# Design review: a nanobody against a TetR-like C-terminal domain-containing protein

The starting design was a 124-residue nanobody (VHH), modelled against a helical face of a TetR-like C-terminal domain-containing protein from Phyllobacteriaceae.

Target: MTAVAEQAMSRLTEAVSAELKTTGDADPIAGLRAIGQGYLNWALANPTHFQVISSRTLIDFHGSEKLVAENEAIRLIMEKLIDDARRRGLLRHGIEIEDLIFSSRAFIYGVARMWIDGHFLEWRIERPAAQAMSAALDMFILSIGAEVAQ

Starting design: QVQLQESGGGLVQAGGSLRLSCAASEHSEAIHVSGWFRQAPGKEREFVAAIDGYSGSTYYADSVKGRFTISRDNAKRTQYLQMSSLKPEDTAVYYCAAALLPVTDFEASDFNYWGQGTQVTVSS

Predicted complex (target, then binder):
């Protein structure tokens, strides 16, 4: 199980890296969106890997130095992007970095979990899963951005 | 945040050797790829060498292949660049760098953290 979980995490980091490379360095909000989109792309392509890495009854996550290190790498990148977005006035007022990291992780996990567990039809989401998930991510990213004049 | 500090630079005669060190202070376990870049006056920063901390694979720019060796000592949280057969063209400021995610083409933009640099000067 640990070896499969480590492979799953490696594919996740590759998917996130690929999305980040397409956004360049100029827009930290686009970078945050890219991390989320990479996660969703990975979950869509690798539902069994999602199940293995997400279940702490199947694996001892904290007993793997590799899993801990790769998770920490993603968290550090998010922290850097959020800090940059705040310094440039791109974030909604009053957001704490740690709260945004937690909320972002909870949101994107929930979206992927709902799809993997077959919850989309229960909520009448009948369009392609990738489109629905991307739209949910867009709404989340819009909600954290600095206010735009109406 | 990862912090990197180079040491070991200096003045050396052509044909000589130097060993550069790069110590990581925090979150060194999160570093996936350790690398070295260099920048000569008036030139762009260029890739020198990298080591993938997971696979152990090493990569070198053509200009240094066979003369430079990169290594990583995880217990000491330090990476090294052993430079041999040095040429005046190797004169530059050398920067260590860390990437937290997999890197495929070793562009400077793929690296998240950078040291302040150490000067290497090769006299003829």
């Amino acid at each position: 199980m640990t070896a499969v979980a480590e492979q799953a995490m490696s594919r996740l980091t590759e998917a996130v890296s690929a999305e980040l490379k397409t956004t360049g360095d100029a827009d930290p909000i686009a970078g945050l969106r890219a991390i989320g989109q990479g996660y969703l792309n990975w979950a869509l392509a690798n539902p069994t890997h999602f199940q293995v890495i997400s279940s702490r009854t199947l694996i001892d996550f904290h007993g793997s130095e590799k899993l801990v290190a790769e998770n920490e790498a993603i968290r550090l990148i998010m922290e850097k992007l959020i800090d940059d977005a705040r310094r440039r006035g791109l974030l909604r007022h009053g957001i704490e970095i740690e709260d945004l990291i937690f909320s972002s992780r909870a949101f994107i996990y929930g979206v992927a979990r709902m799809w993997i567990d077959g919850h989309f039809l229960e909520w009448r989401i009948e369009r392609p899963a990738a489109q629905a998930m991307s739209a949910a991510l867009d709404m989340f990213i819009l909600s954290i951005g600095a206010e735009v004049a109406q | 945040q990862v912090q990197l500090q180079e040491s070991g630079g200096g003045l050396v005669q052509a044909g000589g050797s130097l060993r550069l060190s790069c110590a990581a202070s925090e979150h060194s376990e999160a570093i996936h790829v350790s690398g070295w870049f260099r920048q000569a006056p008036g030139k762009e920063r260029e890739f020198v060498a990298a080591i993938d901390g997971y696979s152990g694979s090493t990569y070198y720019a053509d200009s240094v292949k066979g003369r430079f060796t990169i290594s990583r000592d995880n217990a000491k949280r330090t990476q090294y660049l052993q430079m041999s057969s040095l040429k005046p063209e190797d004169t530059a400021v050398y920067y260590c760098a860390a990437a937290l995610l997999p890197v495929t083409d070793f562009e400077a933009s793929d690296f998240n953290y950078w040291g302040q640099g150490t000067q290497v000067t090769v006299s003829s």

Numbering is sequential along each chain, with no antibody scheme applied. In CDR3, the binder's Leu100 rested on target Ala73, Leu76 and Ile77, its Leu101 and Pro102 reached target Thr13 and Ser17, and its Asp105 and Asp110 paired with target Lys21. CDR1 lay beside target Glu72, and CDR2 beside target Lys66 and Glu70. The binder's Gln1 and Tyr113 both leaned on target Lys80.

All structures and binding effects described here, however plausible, were computed rather than measured. Each variant was built on the incumbent, the best design up to that point, and compared with it.

## Variant 1: Pro102→Gly + Ala108→Glu

This variant was predicted to bind more weakly than the start. Pro102 had rested on target Thr13 and hydrogen-bonded through its backbone to target Ser17, while Ala108 had no lasting contact. The variant could not be placed reliably on the target. Exchanging rigid proline for flexible glycine may have loosened CDR3.

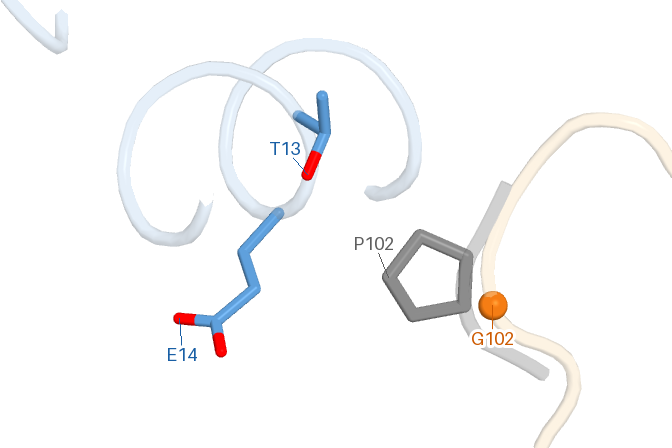
Pro102→Gly near target Thr13 and Glu14, with the old side chain in gray, the new residue in orange and target residues in blue. Throughout, dashed lines are the polar contacts of just the one model drawn; the discussion ignores those that don't recur across predictions.

## Variant 2: Leu100→Ile + Ser109→Gly

The pair was predicted to bind far worse, with no dependable binding geometry. Leu100 had covered the target's nonpolar Ala73, Leu76 and Ile77, whereas Ser109 only grazed target Asp25. Isoleucine matches leucine in size but branches nearer the backbone, so it may have fitted this patch poorly.

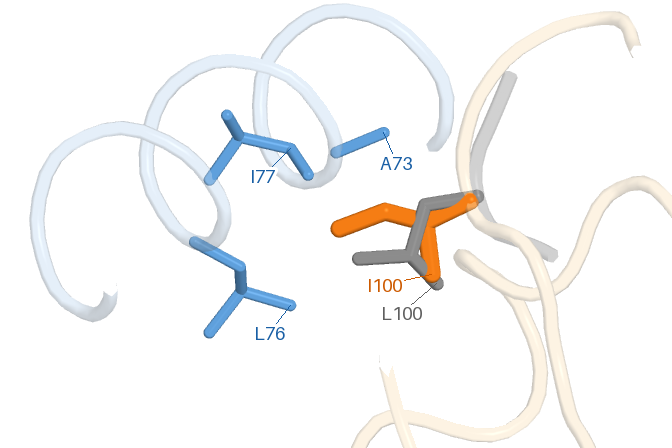
Leu100→Ile beside target Ala73, Leu76 and Ile77.

## Variant 3: His27→Tyr + Asp105→Asn

These edits were computed to be unfavorable. His27 had hydrogen-bonded to target Glu72 and touched target Leu76, and Asp105 had formed a salt bridge with target Lys21. The new contacts were uncertain, so either the larger ring or the lost charge could have been responsible.

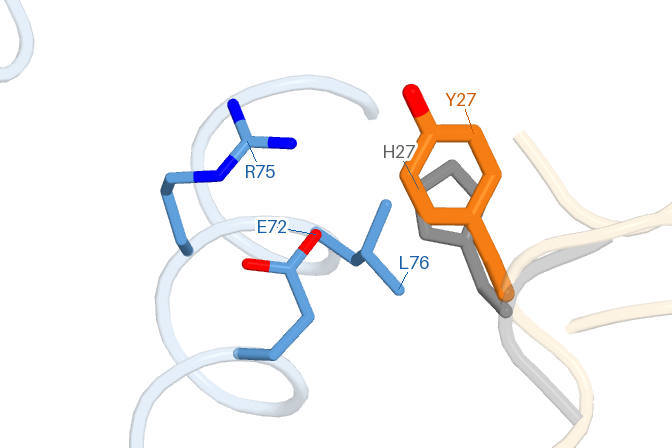
His27→Tyr beside target Glu72, Arg75 and Leu76.

## Variant 4: Leu100→Ile + Asp105→Gly

This variant was expected to be a much weaker binder. It reshaped the side chain over target Ala73, Leu76 and Ile77, removed a partner of target Lys21, and yielded no trustworthy pose. Sharing both Leu100→Ile and a large loss with variant 2, it cast suspicion on the isoleucine.

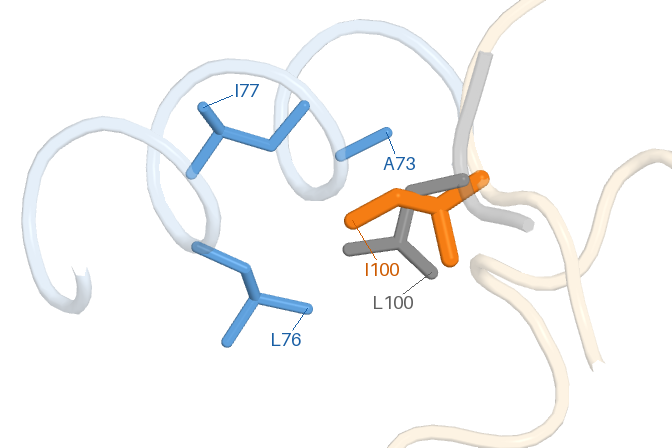
Leu100→Ile with target Ala73, Leu76 and Ile77.

## Variant 5: His27→Met + Glu29→Val + Tyr54→Asp + Leu100→Ile

The combination was predicted to bind far more weakly, and its placement was unresolved. Besides altering Leu100, it removed the histidine that had bonded to target Glu72. It also put an acid where Tyr54 had met target Lys66 and Glu70, possibly inviting repulsion from the latter. Glu29 had only brushed target Ala69.

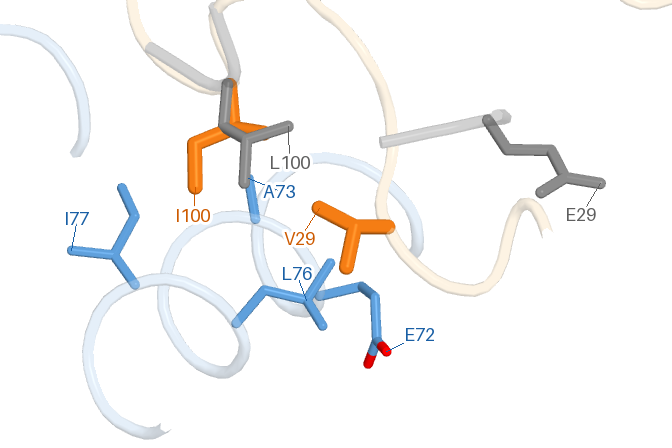
Leu100→Ile + Glu29→Val, overlaid on the earlier design's pose, with target Glu72, Ala73, Leu76 and Ile77.

## Variant 6: Tyr54→Lys + Asp105→Trp

This pair was predicted to bind worse, so the start remained the incumbent. No clear pose emerged. Lysine replaced a ring that had lain against target Lys66, perhaps bringing like charges together, and tryptophan could not reproduce the salt bridge to target Lys21.

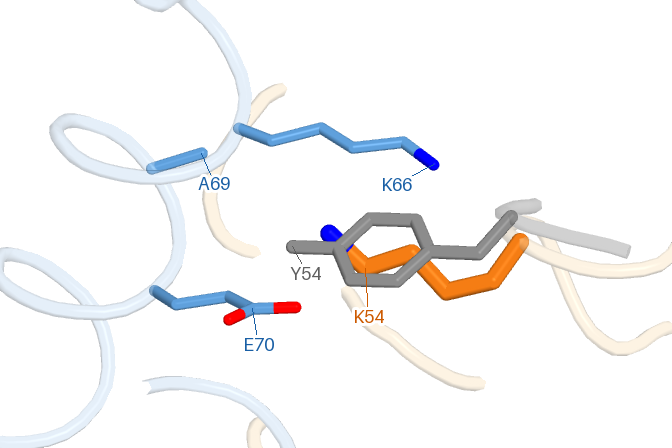
Tyr54→Lys near target Lys66, Ala69 and Glu70.

## Variant 7: Glu29→Tyr + Tyr54→Phe

This variant was predicted to bind more tightly and became the incumbent. Where Glu29 had scarcely reached target Ala69, Tyr29 lay against both Ala69 and Glu72. Phe54 kept target Lys66 and exchanged Glu70 for Ala69. Replacing an acid with a ring near target Glu72 plausibly added packing and eased repulsion, though neither edit was tested alone.

Elsewhere, binder Pro102 lost its hydrogen bond to target Ser17, and binder Asp105 its salt bridge to target Lys21, suggesting that neither link was essential.

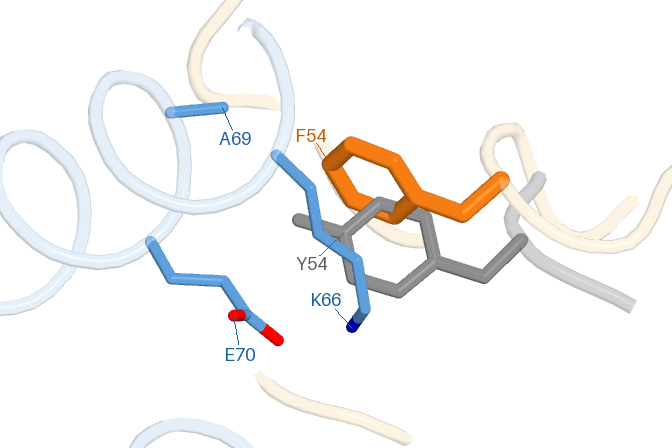
Tyr54→Phe near target Lys66, Ala69 and Glu70.

## Variant 8: His27→Arg + Thr104→Lys

These edits were computed to be favorable, and both were carried forward. His27 had hydrogen-bonded to target Glu72. The longer, positively charged Arg27 formed salt bridges with target Glu72 and Glu79 while staying against Leu76, which apparently outweighed its closeness to the target's like-charged Arg75. Position 104 had no persistent contact before or after, making arginine the likelier contributor.

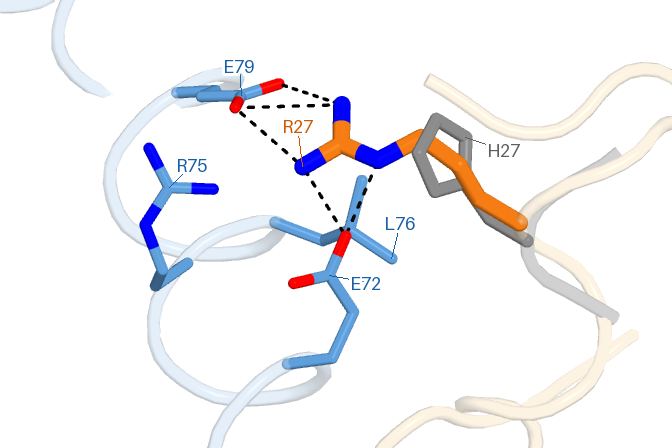
His27→Arg among target Glu72, Arg75, Leu76 and Glu79.

## Variant 9: Arg27→Tyr + Tyr29→His + Ala30→Phe + Leu100→Trp

The result was expected to be a far weaker binder and could not be positioned with confidence. It gave up Arg27's salt bridges and changed the ring lying on target Ala69 and Glu72. Large aromatics also replaced Ala30 and Leu100, which had both touched target Ala73, and may have crowded that helix.

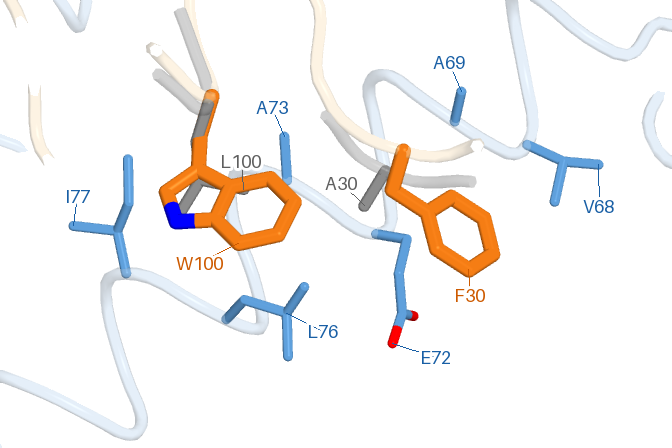
Ala30→Phe + Leu100→Trp with target Val68, Ala69, Glu72, Ala73, Leu76 and Ile77.

## Variant 10: Arg27→His + Ala30→Tyr

This variant was predicted to bind much worse. Tyr30 kept alanine's contacts with target Glu72 and Ala73 and added Leu76, while binder Phe54 gained target Glu70. However, His27 held no steady contact in place of arginine's salt bridges, and binder Gln1 lost target Leu76, Glu79 and Lys80. Since histidine had reached the target in the starting design, the bulky tyrosine may have pushed this edge away.

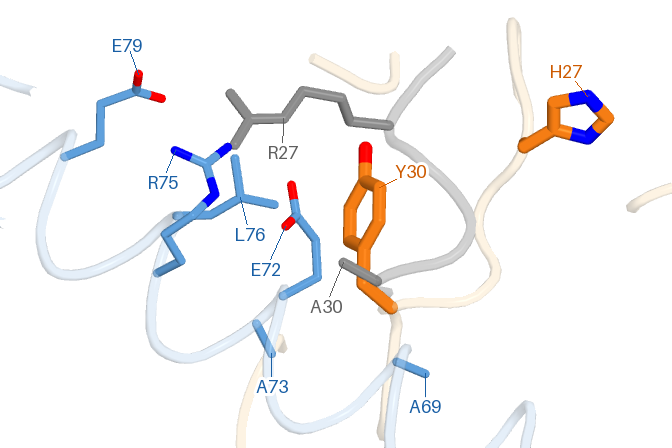
Ala30→Tyr + Arg27→His with target Ala69, Glu72, Ala73, Arg75, Leu76 and Glu79.

## Variant 11: Ala30→Tyr + Asn112→Asp

The pair was computed to be strongly unfavorable, and no reliable pose was found. Asn112 had only skimmed target Lys80, and any attraction from a new acid there did not rescue the variant. Arg27 was retained this time, which strengthened the suspicion that tyrosine fitted badly in Ala30's place against target Glu72 and Ala73.

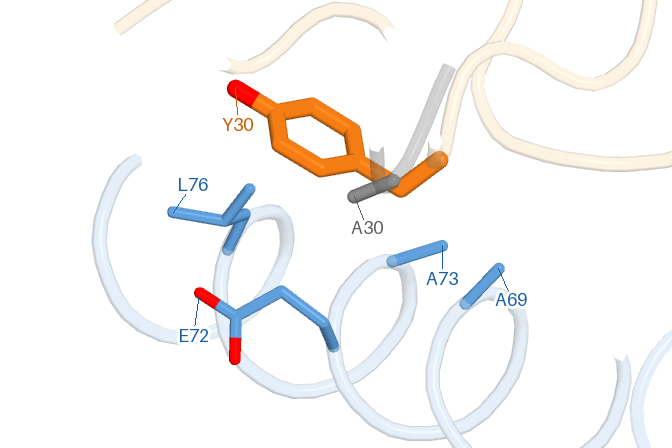
Ala30→Tyr beside target Ala69, Glu72, Ala73 and Leu76.

## Variant 12: Ala30→Ser + Phe54→Leu + Leu100→Ile + Leu101→His

This set was predicted to bind far more weakly. Every edit altered a packing residue, and polar side chains replaced both Ala30, against target Glu72 and Ala73, and Leu101, against target Thr13, Ser17 and Ile77. With the geometry uncertain and Leu100→Ile present again, their separate costs were unknown.

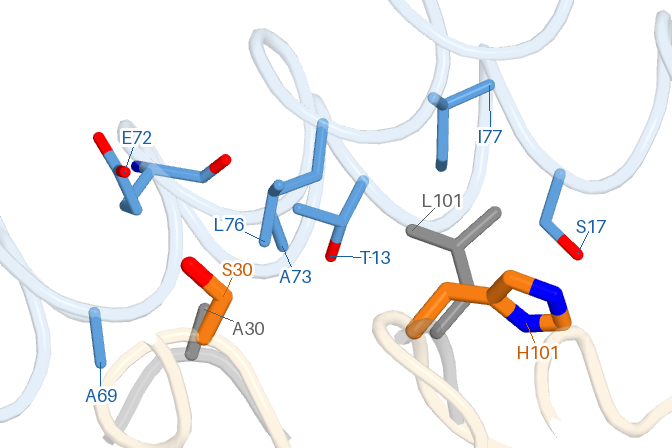
Leu101→His + Ala30→Ser, overlaid on the earlier design's pose, with target Thr13, Ser17, Ala69, Glu72, Ala73, Leu76 and Ile77.

## Variant 13: Tyr29→Arg + Ala30→Trp

This variant was expected to be a much weaker binder, and its contacts could not be established. Arginine might in principle have paired with target Glu72, but it removed the ring resting there and on target Ala69. Tryptophan was probably too large for the space alanine had occupied.

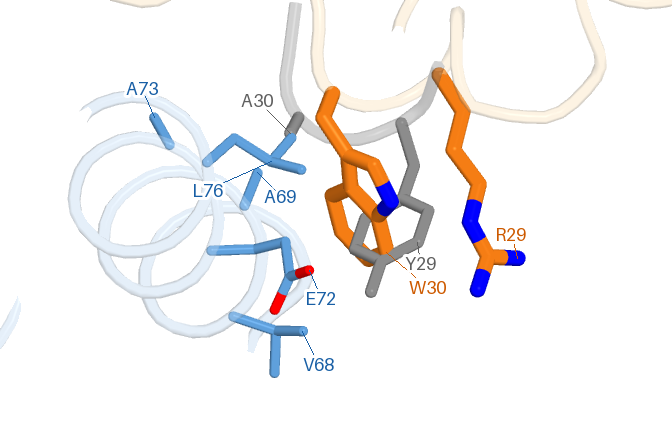
Ala30→Trp + Tyr29→Arg near target Val68, Ala69, Glu72, Ala73 and Leu76.

## Variant 14: Ala30→Tyr + His32→Arg

The pair was predicted to bind far worse. Arg32 turned a glancing contact with target Glu70 into a salt bridge, and binder Pro102 gained packing against target Thr13. Tyr30 met target Ala69, Glu72 and Leu76 but left Ala73. As in variant 10, binder Gln1 lost target Leu76, Glu79 and Lys80, suggesting that a large residue at position 30 made local contacts at the expense of the wider fit.

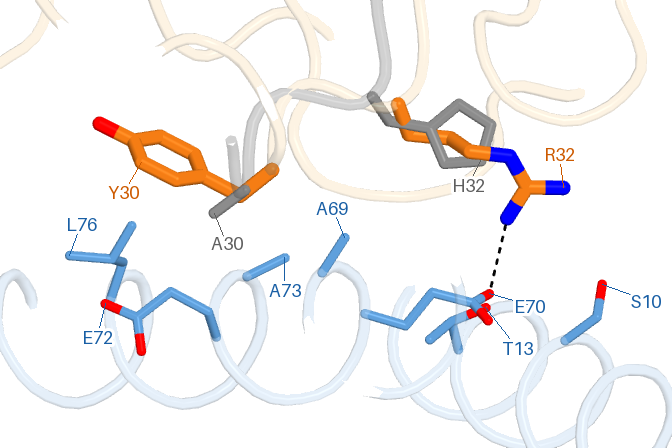
Ala30→Tyr + His32→Arg with target Ser10, Thr13, Ala69, Glu70, Glu72, Ala73 and Leu76.

## Variant 15: Tyr29→Trp + Asp110→Asn

These edits were computed to be unfavorable. Trp29 kept target Ala69 and Glu72 and added Val68, but Asn110 offered target Lys21 a hydrogen bond in place of a salt bridge. Binder Gln1 also lost its bond to target Glu79. The diminished polar contacts may have outweighed the broader ring.

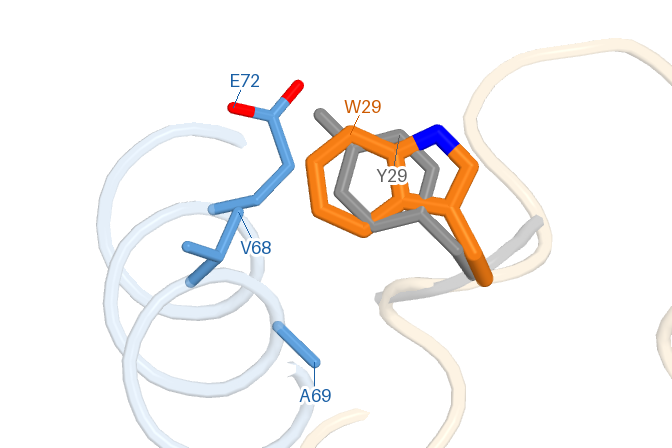
Tyr29→Trp beside target Val68, Ala69 and Glu72.

## Variant 16: Leu101→Asn + Asp110→Tyr

This variant was predicted to bind much more weakly, without a well-defined pose. A polar amide replaced the leucine on target Thr13, Ser17 and Ile77, and the charge pairing with target Lys21 was removed. CDR3 thus probably lost hydrophobic and electrostatic support together.

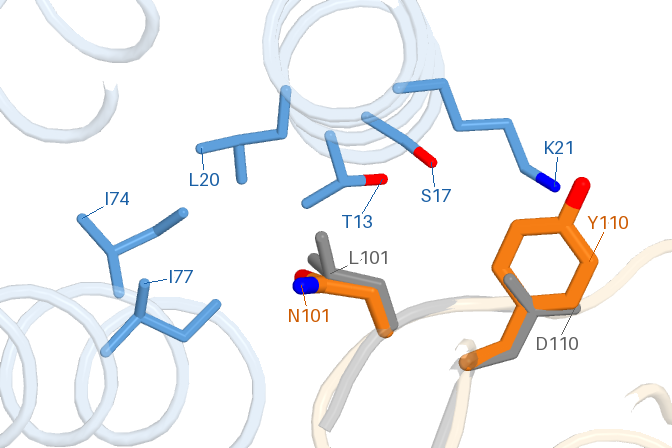
Leu101→Asn + Asp110→Tyr, overlaid on the earlier design's pose, with target Thr13, Ser17, Leu20, Lys21, Ile74 and Ile77.

## Variant 17: Tyr29→Ile + Leu100→Ile

The two isoleucines were computed to be highly unfavorable, leaving variant 8 as the incumbent. Their placement was uncertain. Losing the ring against target Ala69 and Glu72 may have contributed, but every variant containing Leu100→Ile had fallen far behind, implying that target Ala73, Leu76 and Ile77 preferred leucine's shape.

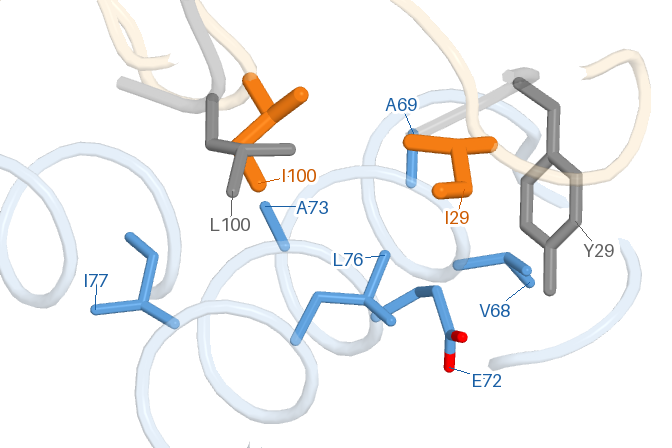
Leu100→Ile + Tyr29→Ile with target Val68, Ala69, Glu72, Ala73, Leu76 and Ile77.

## Variant 18: His32→Arg + Gly53→Thr + Leu101→Phe + Asn112→His

This variant was expected to be a stronger binder, and all four edits were kept. Phe101 retained target Thr13, Ser17 and Ile77 and extended to Leu20. Where Asn112 had hardly reached target Lys80, His112 formed a backbone hydrogen bond with it and lay against target Ile77. Binder Phe54 also regained target Glu70.

Arg32, like the histidine before it, only grazed target Glu70, and position 53 still lacked a stable contact. Fuller coverage of the target's nonpolar Leu20 and Ile77 was a plausible explanation, although no edit was isolated.

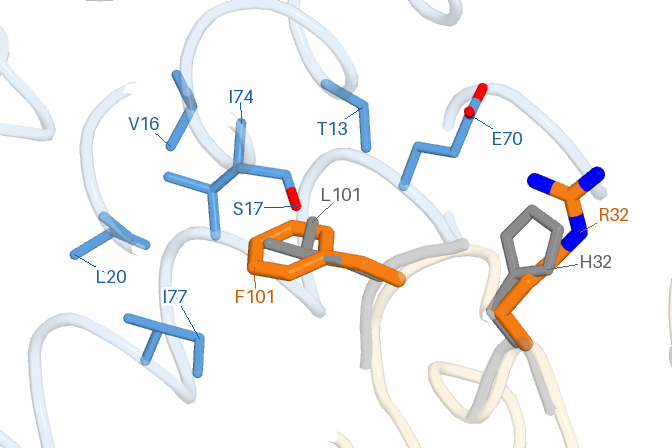
Leu101→Phe + His32→Arg with target Thr13, Val16, Ser17, Leu20, Glu70, Ile74 and Ile77.

## The accumulated edits

Variant 18 was the best design overall. It was predicted to bind far more tightly than the start, with a confidently modelled interface, and carried His27→Arg + Glu29→Tyr + His32→Arg + Gly53→Thr + Tyr54→Phe + Leu101→Phe + Thr104→Lys + Asn112→His.

Final design: QVQLQESGGGLVQAGGSLRLSCAASERSYAIRVSGWFRQAPGKEREFVAAIDTFSGSTYYADSVKGRFTISRDNAKRTQYLQMSSLKPEDTAVYYCAAALFPVKDFEASDFHYWGQGTQVTVSS

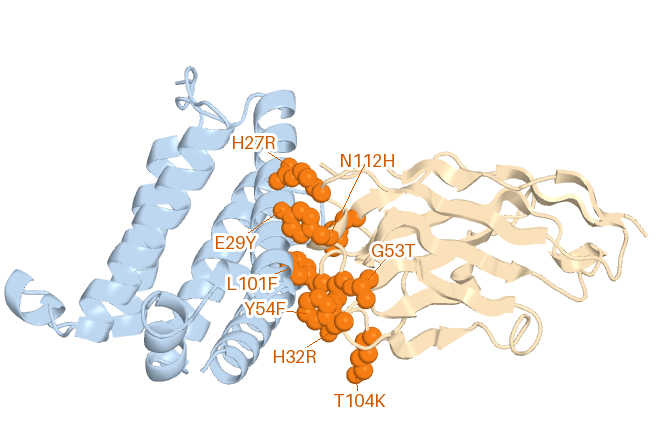
The whole final complex, with the target in pale blue, the binder in pale orange and side chains that differ from the start as orange spheres.

## What this target wants from a binder

Because edits always came in groups, preferences at single positions remained inferences. The predictions favored a hydrophobic center, with binder Leu100 on target Ala73, Leu76 and Ile77, and binder Phe101 reaching target Leu20. They also favored aromatic rings at binder positions 29 and 54, along the target helix from Lys66 to Glu72, with a small alanine at position 30.

Around that center, they favored complementary charges: binder Arg27 between target Glu72 and Glu79, and binder Asp110 against target Lys21. The binder's Gln1, His112 and Tyr113 completed the edge around target Lys80.

The predictions argued against bulk at binder position 30, isoleucine or tryptophan at 100, polar replacements at 101, and removing the charge at 27 or 110. They also gave reason to distrust any new contact that came with the binder's Gln1 losing its hold on the target.